Student: Which surface of the target, bacterial ribonuclease H, does this 87-residue minibinder cover?

The target sequence is: MKKISLFCDGSSLGNPGSGGYCAILRFGSTERIVSGGMANATNNQMELLAVIEGLAALKEPCDVTLISDSSYVIKGINEWLDGWKRKNFAKVKNPEMWQRYLDVSKIHKVHGIWVRGHDGHAENEMCDKIAKEEATKIKLMES

The starting binder is: MKFTKREIEFLADLVIEFILDQLSEDSLKELEILESFDKEKVIEIFEKRLSKVENKEEINEAFEEMYNADDEETGIKAFKKFLKLIE

Here is the predicted structure of the unmutated complex.
């Protein structure tokens, strides 16, 4: 399996509000950026969507190290998801998005690593900037 | 089982994210929560209080309830449960 680093960040202007996300996929010296926006989104939704869209861009099974400053996303992936699956996502927030996470991740090996936000990680800072740019585009379209 | 330093930092971030993302300004004022957070001070408080917690599962369940709450009132109730567990 290819070993991929996946750097993610999401942002919303308001919560809920105009949302943006960014994922950077890295394999060796090669990088790919995936980004987009969504109206009426929460910050946690954009953090999770960054992961979903980043994984969806992979064309073959990969060994993925996810790097995110979202404790929600990391806690969900690393600890809560197995329990949520057993109860068929009963009383779980964002159940459709977590189900989509399962769909895009099932062929991959995914382990999440949490990093502190704004702690000098260049890729996460780039993701933050791009996510905010995407959110701003959504806000301008709605006004 | 004792929380590591990194686990305490993670949980501090998780609480701060919850407060800033899930609670309205009106709720923050009613709870007398300061809008400015010194993250290092939250970590210091958690280091002291979480070192005495014996049941990590109760902490995890409280956070899960906070983040899966259907409305703000339910989320605040779960947050108060967390505060009680670490007092």
């Amino acid at each position: 399996m290819k070993k991929i680093s996946l750097f993610c960040d999401g942002s919303s202007l308001g919560n809920p509000g105009s949302g943006g996300y960014c994922a950077i996929l890295r394999f060796g010296s090669t990088e790919r950026i995936v980004s987009g926006g969504m109206a009426n989104a929460t910050n946690n939704q954009m953090e999770l969507l960054a992961v979903i869209e980043g994984l969806a861009a992979l064309k073959e099974p990969c060994d993925v190290t996810l790097i995110s400053d979202s404790s929600y996303v990391i806690k969900g992936i690393n600890e809560w998801l197995d329990g949520w699956k057993r109860k068929n996502f009963a009383k779980v927030k964002n159940p459709e998005m977590w189900q989509r996470y399962l769909d895009v991740s099932k062929i991959h090996k995914v382990h999440g690593i949490w990093v502190r936000g704004h702690d000098g990680h260049a890729e996460n800072e780039m993701c933050d900037k791009i996510a905010k740019e995407e959110a701003t585009k959504i806000k301008l379209m709605e006004s | 089982m004792k929380f590591t330093k990194r686990e305490i930092e993670f949980l501090a971030d998780l609480v701060i994210e919850f407060i800033l993302d899930q609670l309205s300004e009106d709720s923050l004022k009613e709870l007398e929560i300061l809008e400015s957070f010194d993250k290092e001070k939250v970590i210091e408080i958690f280091e002291k209080r979480l070192s005495k917690v014996e049941n990590k599962e109760e902490i995890n369940e409280a956070f899960e309830e906070m983040y899966n709450a259907d409305d703000e009132e339910t989320g605040i109730k779960a947050f108060k449960k967390f505060l009680k567990l670490i007092e």

Tutor: It covers several helices, nearby loops and one strand. Binder helix 1 lies against the target's Ser71 and Trp114, and helix 4 against its Tyr72, Trp80 and Trp84. All structures here are predicted, and every binding outcome is computed from them rather than measured. Each round builds on the best design so far, called the reference.

Student: Compared with the starting design, does the Q22S, E64W version have improved binding?

Tutor: No, predicted binding declines. Binder Gln22 hydrogen-bonds to target Lys93, while binder Glu64 rests on target Trp80 and bonds to Trp84. Both bonds may be lost, but the variant cannot be placed reliably, and neither substitution can be singled out.

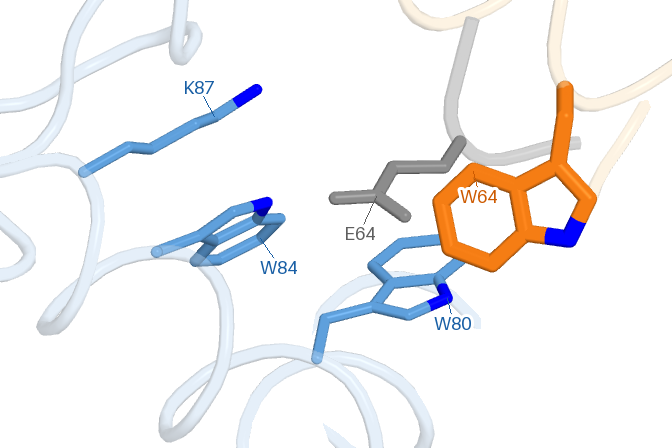
E64W beside target Trp80, Trp84 and Lys87, with the old side chain gray, the new one orange and target residues blue. Dashes in these pictures mark polar contacts in a single prediction; a bond that most other predictions lack is treated as absent in the text.

Student: Does the D21E variant bind more tightly than the reference?

Tutor: No, less tightly in the prediction. Binder Asp21 bonds to target Asn15 through its backbone, which glutamate shares, so that contact doesn't explain the decline. The variant's own placement is uncertain.

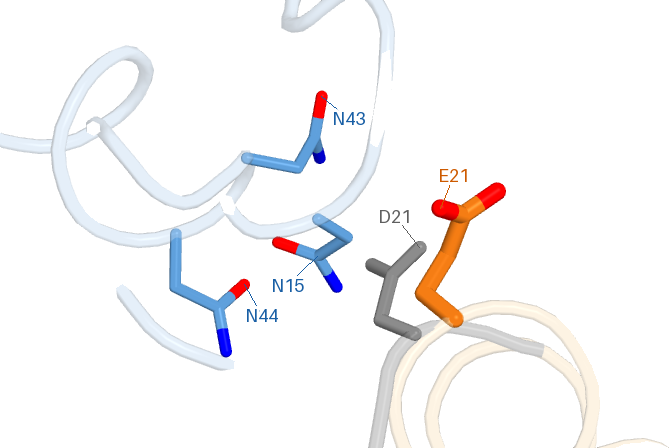
D21E, laid onto the earlier pose, near target Asn15, Asn43 and Asn44.

Student: So if I introduce D21N, does binding go down?

Tutor: No, it is predicted to hold steady. Binder Asn21 keeps the backbone bond to target Asn15, and binder Arg6 gains packing against target Trp114. The charge at position 21 seems dispensable here. The starting design remains the reference.

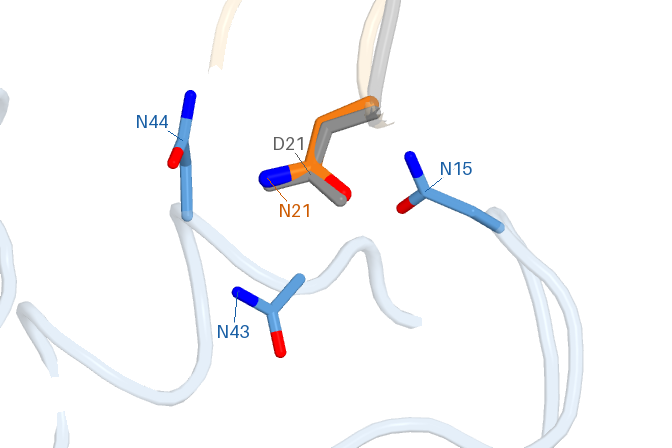
D21N near target Asn15, Asn43 and Asn44.

Student: Is D13S worth synthesizing if my goal is tighter binding?

Tutor: Yes, likely worth it: predicted binding improves, making this the reference. Like aspartate, binder Ser13 hydrogen-bonds to target Ser71 and lies against Trp114. Binder Leu14 gains contact with target Lys75, while binder Glu40 loses its salt bridge to target Arg116. A small neutral hydroxyl probably supplies the bond without the cost of partly burying a charge.

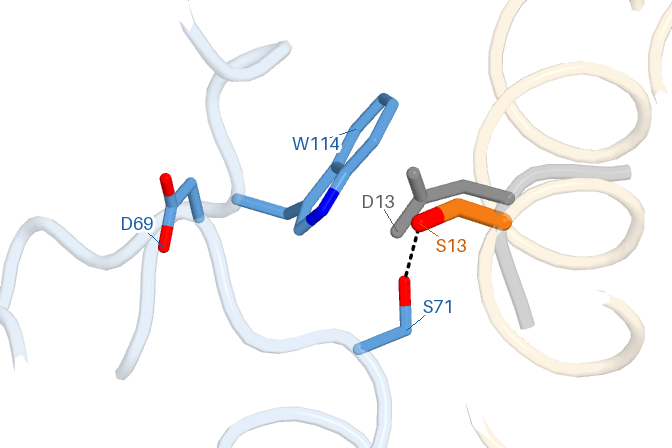
D13S among target Asp69, Ser71 and Trp114.

Student: Which direction does binding move with S13D, E47K and N60I?

Tutor: Sharply downward in the prediction, leaving no dependable pose. Binder position 13 regains its charge, and isoleucine cannot make binder Asn60's hydrogen bond to target Lys75. Binder Glu47, which only grazes target Arg116, turns positive. Any of these could contribute.

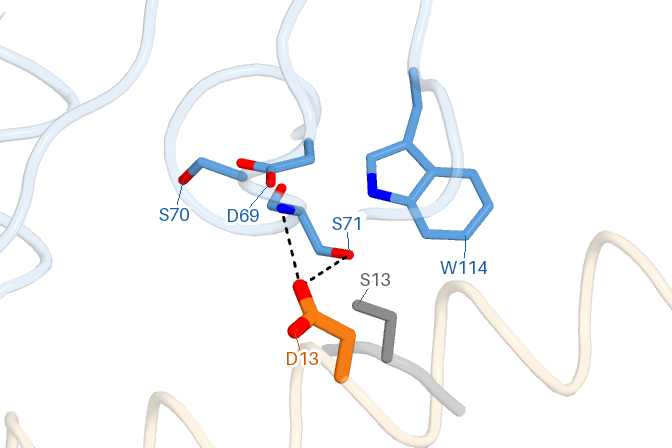
S13D with target Asp69, Ser70, Ser71 and Trp114.

Student: Briefly: E9T with E64W, and binding?

Tutor: The pair impairs predicted binding. Binder Thr9 still touches target Trp114 but lacks glutamate's salt bridge to Arg116. Binder Trp64 lies against target Trp80 and Trp84, giving up the hydrogen bond to the latter. The binder's Ser13 and Asn60 also lose their bonds, so added aromatic contact apparently doesn't repay the polar losses.

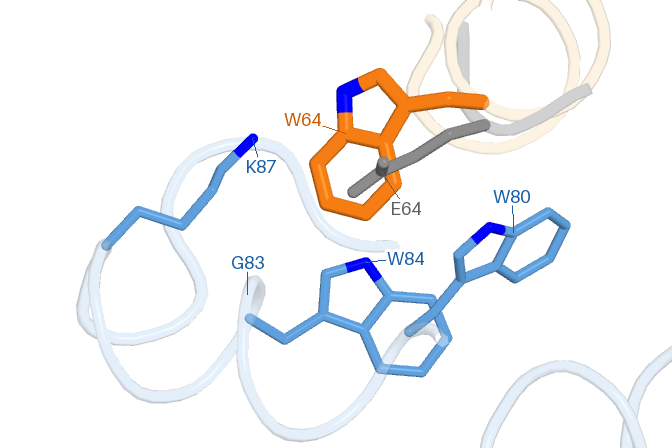
E64W beside target Trp80, Trp84 and Lys87.

Student: Against the reference, does the F10D, S13E, Y67W version improve binding?

Tutor: No, modelled binding declines steeply, and the pose is unresolved. Binder Phe10 nestles among target Ser71, Ile74, Lys75 and Trp114, where a carboxylate should be a poor substitute for a ring. But charging binder Ser13, or enlarging binder Tyr67 against target Tyr72 and Trp80, may also hurt.

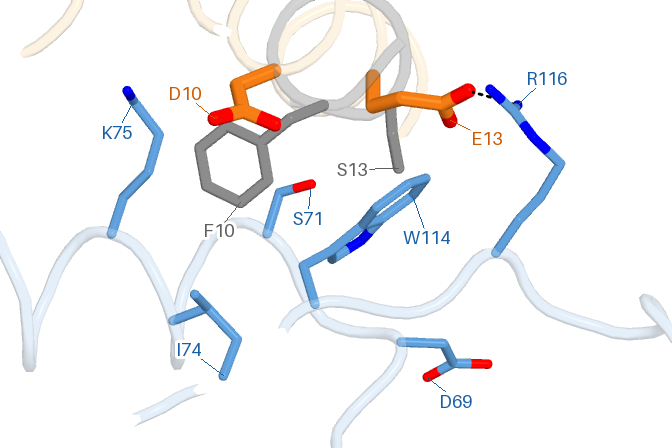
F10D and S13E around target Ser71, Ile74, Lys75 and Trp114.

Student: Does the D21Y, Q22R variant bind more tightly?

Tutor: No, far less tightly, by prediction. In the reference, binder Asp21 touches and hydrogen-bonds to target Asn44, while binder Gln22 just brushes target Lys93. Two bulkier residues may fit badly, but there is no trustworthy pose to show it.

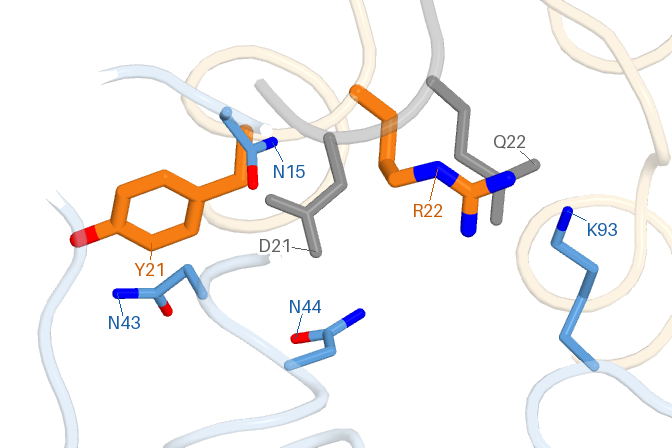
D21Y and Q22R near target Asn15, Asn44 and Lys93.

Student: If I introduce E9D and F10D, does binding go down?

Tutor: Yes, predicted binding drops heavily, with no clear docking. Binder Glu9 reaches target Trp114 and Arg116, which shorter aspartate may miss, and binder Phe10's nonpolar packing is removed. Both rounds containing F10D fare badly, though neither isolates it.

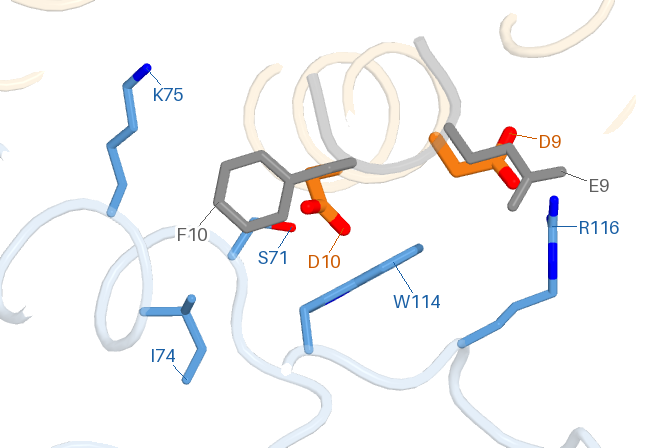
F10D and E9D, laid onto the earlier pose, by target Ile74, Trp114 and Arg116.

Student: Is L14Q with E64Q worth making for tighter binding?

Tutor: No, it is expected to bind much worse, and its position is unsettled. Binder Leu14 sits against target Ser71, Tyr72 and Lys75, a patch that may prefer a nonpolar partner. Neutralizing binder Glu64 could also weaken its bond to target Trp84.

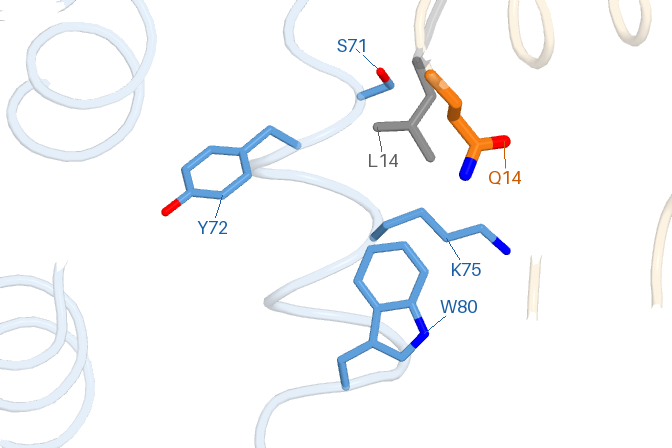
L14Q among target Ser71, Tyr72, Lys75 and Trp80.

Student: Which way does binding move with S13D and Y67R?

Tutor: Far downward, as computed, without a reliable pose. Aspartate is already disfavored relative to binder Ser13, and arginine would bring a charge where binder Tyr67 meets the rings of target Tyr72 and Trp80, perhaps adding to the cost.

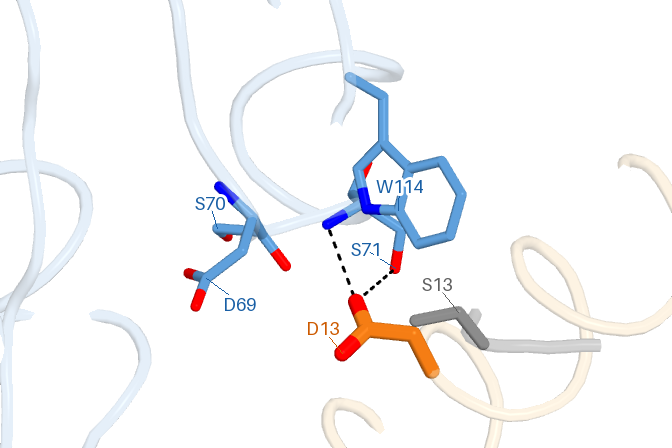
S13D near target Asp69, Ser71 and Trp114.

Student: Briefly: L20D plus Y67Q, and binding?

Tutor: They improve predicted binding, and both join the reference. Binder Leu20 hardly reaches target Asn15, whereas Asp20 bonds to it through its own backbone. Binder Gln67 keeps tyrosine's contacts with target Tyr72 and Trp80, so a ring seems unnecessary there. Either substitution could account for the gain.

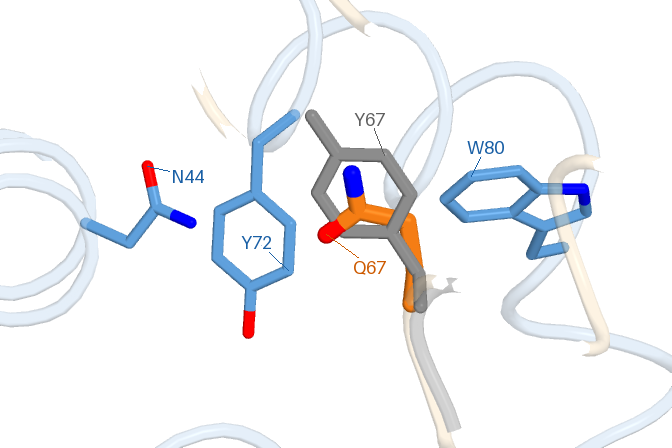
Y67Q beside target Asn44, Tyr72 and Trp80.

Student: Compared with that reference, does the E17R, Q67M version have improved binding?

Tutor: No, it declines in the model. Binder Glu17 hydrogen-bonds to the backbone of target Ser71 and Tyr72; arginine instead forms salt bridges with target Glu47 and Asp69. Binder Met67 packs as glutamine does, while binder Asp21 loses hold of target Thr42. A carboxylate suits backbone NH groups, and the new bridges may not make up for losing it.

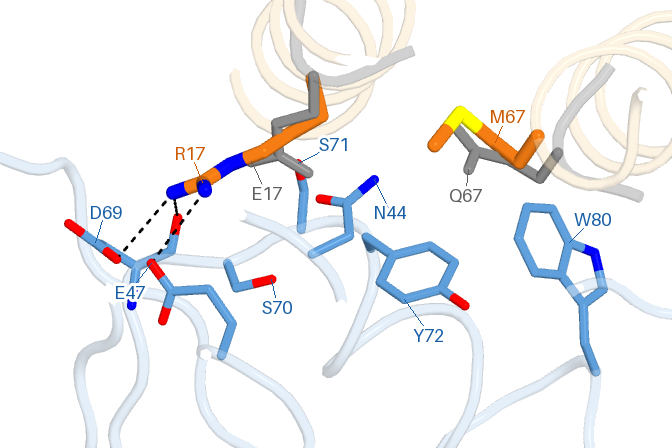
E17R and Q67M with target Glu47, Asp69, Ser71, Tyr72 and Trp80.

Student: Does the D21E, F37K, F63L variant bind more tightly?

Tutor: Yes, more tightly in the prediction, and all three carry forward. Binder Glu21 keeps aspartate's bond to target Thr42 and its packing against Thr42 and Asn44, but loses bonds to Asn15 and Asn44. Binder Leu63 only skims target Trp80, where phenylalanine packs, and binder position 37 has no lasting contact either way. These contacts don't explain the gain. D21E alone hurts the starting design, so context seems to matter.

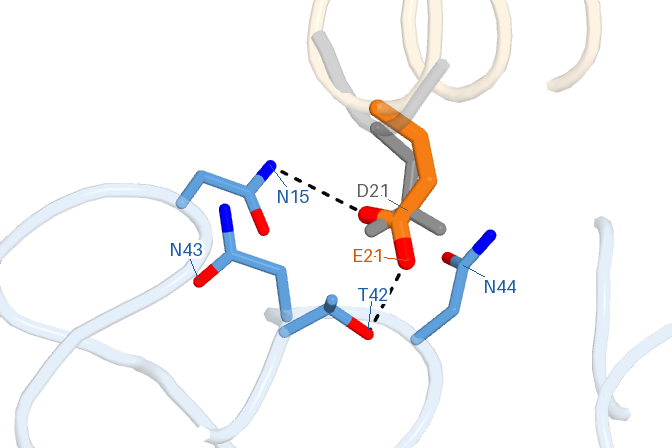
D21E among target Asn15, Thr42, Asn43 and Asn44.

Student: So if I introduce D20E and L83M, does binding go down?

Tutor: No, predicted binding holds steady, and the reference stays. Either acid at binder position 20 makes the backbone bond to target Asn15, so length seems unimportant. Neither residue at binder position 83 consistently touches the target.

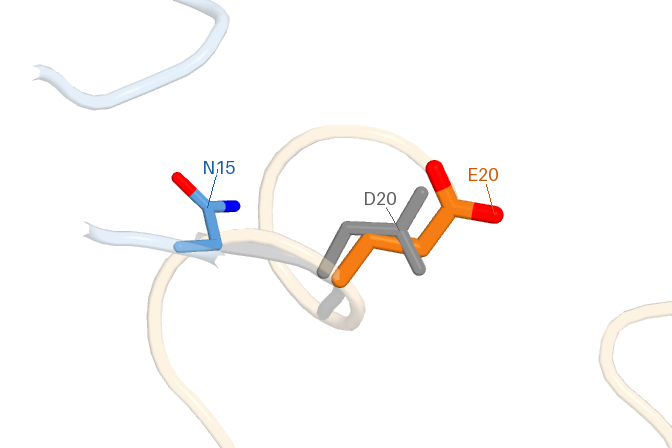
D20E next to target Asn15.

Student: Is E17D with L63K worth synthesizing?

Tutor: No, it is predicted to bind far worse and cannot be placed with confidence. Aspartate may be too short for binder Glu17's bonds to the backbone of target Ser71 and Tyr72. Replacing binder Leu63 with lysine also puts a charge near target Trp80.

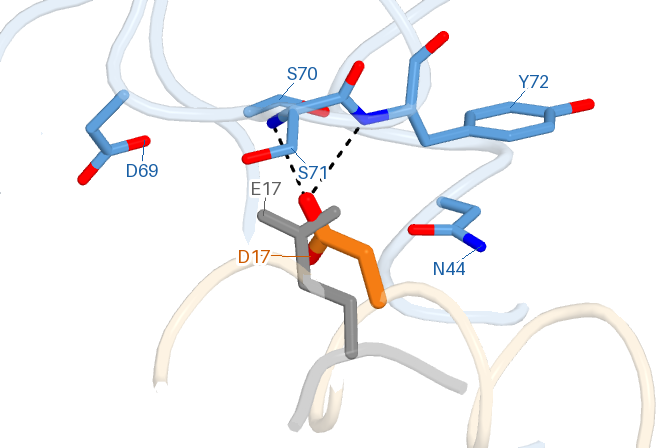
E17D near target Ser70, Ser71 and Tyr72.

Student: Which direction does binding move with N68G and A69V?

Tutor: Downward, in the model. Binder Asn68 rests on target Val92 and bonds to the backbone of Lys93; glycine, lacking a side chain, scarcely meets that loop. Binder Val69, like alanine, makes only glancing contact. Binder Glu64 also loses its bond to target Trp84.

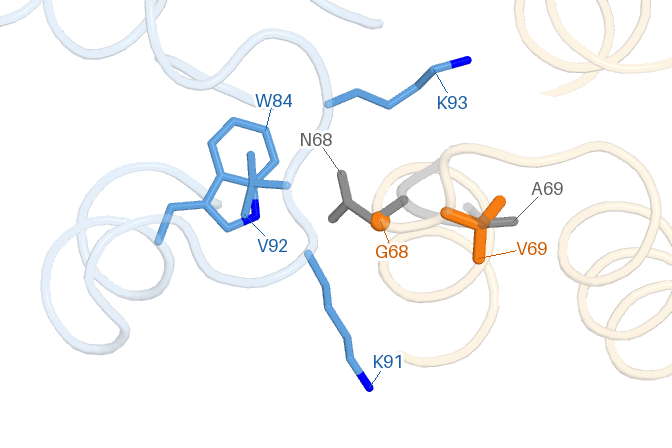
N68G and A69V by target Lys91, Val92 and Lys93.

Student: Briefly: E21S with N68L, and binding?

Tutor: They greatly impair predicted binding. Binder Ser21 gives up glutamate's contacts with target Thr42 and Asn44, and binder Asp20 loses its bond to target Asn15. Binder Leu68 still touches target Val92 but cannot replace asparagine's bond to Lys93. Loosening two separate polar anchors may explain the size of the drop.

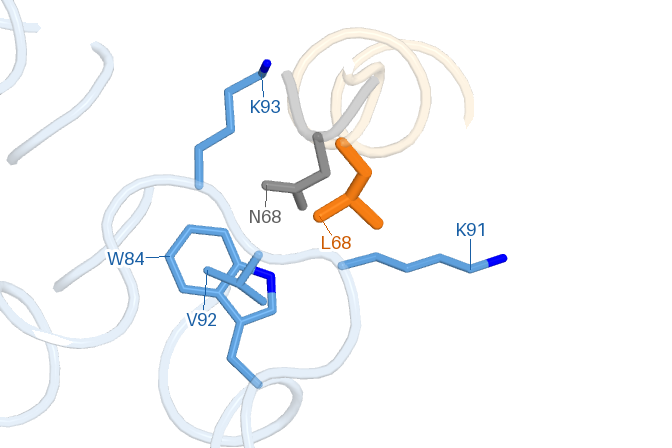
N68L beside target Trp84, Val92 and Lys93.

Student: Compared with the reference, does the I45E, N60D version improve binding?

Tutor: Yes, predicted binding improves, and both are kept. Binder Asp60 turns asparagine's hydrogen bond with target Lys75 into a salt bridge and bonds to Trp80, despite the like charge of target Glu79 nearby. Binder Glu21 gains a bond to target Asn43's backbone. Binder position 45 stays off the interface, so the salt bridge is a plausible cause, though N60D isn't tested alone.

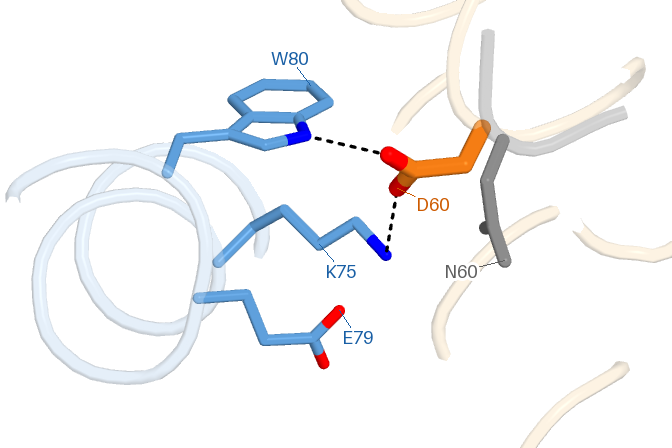
N60D among target Lys75, Glu79 and Trp80.

Student: Which design is best overall?

Tutor: That one, carrying D13S, L20D, D21E, F37K, I45E, N60D, F63L and Y67Q. It is predicted to bind far better than the start, with a confidently modelled interface.

Its sequence is: MKFTKREIEFLASLVIEFIDEQLSEDSLKELEILESKDKEKVIEEFEKRLSKVENKEEIDEALEEMQNADDEETGIKAFKKFLKLIE

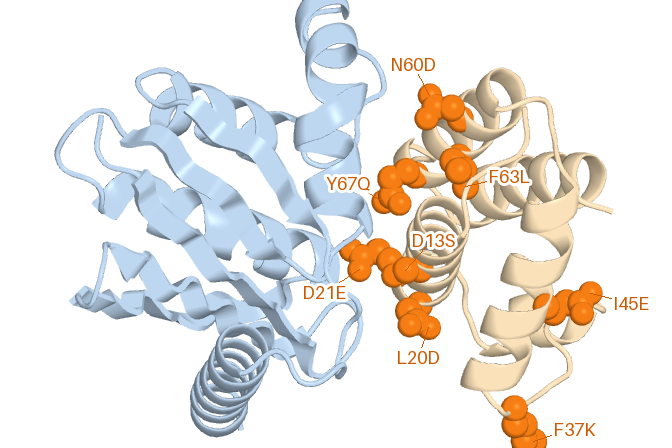
The whole final complex, target pale blue and binder pale orange, with side chains that differ from the start as orange spheres.

Student: What does this target want from a binder?

Tutor: On binder helix 1, the predictions favor nonpolar Phe10 and Leu14, which together cover the target's Ser71, Tyr72, Ile74, Lys75 and Trp114, with small, neutral Ser13 alongside. They also favor glutamates at binder positions 9, against target Trp114; 17, reaching the backbone of target Ser71 and Tyr72; and, in the final context, 21, by target Thr42 and Asn44.

On helix 4, they favor binder Asp60 pairing with target Lys75, binder Leu63 and Gln67 against target Trp80, and hydrogen bonds from binder Glu64 and Asn68 to target Trp84 and the Lys93 backbone, respectively.

They disfavor variants with acids at binder positions 10 or 13, a polar residue at 14, a shorter or positive one at 17, tryptophan at 64, or no amide at 68. Most of those substitutions come in combinations, so their individual costs remain inferences.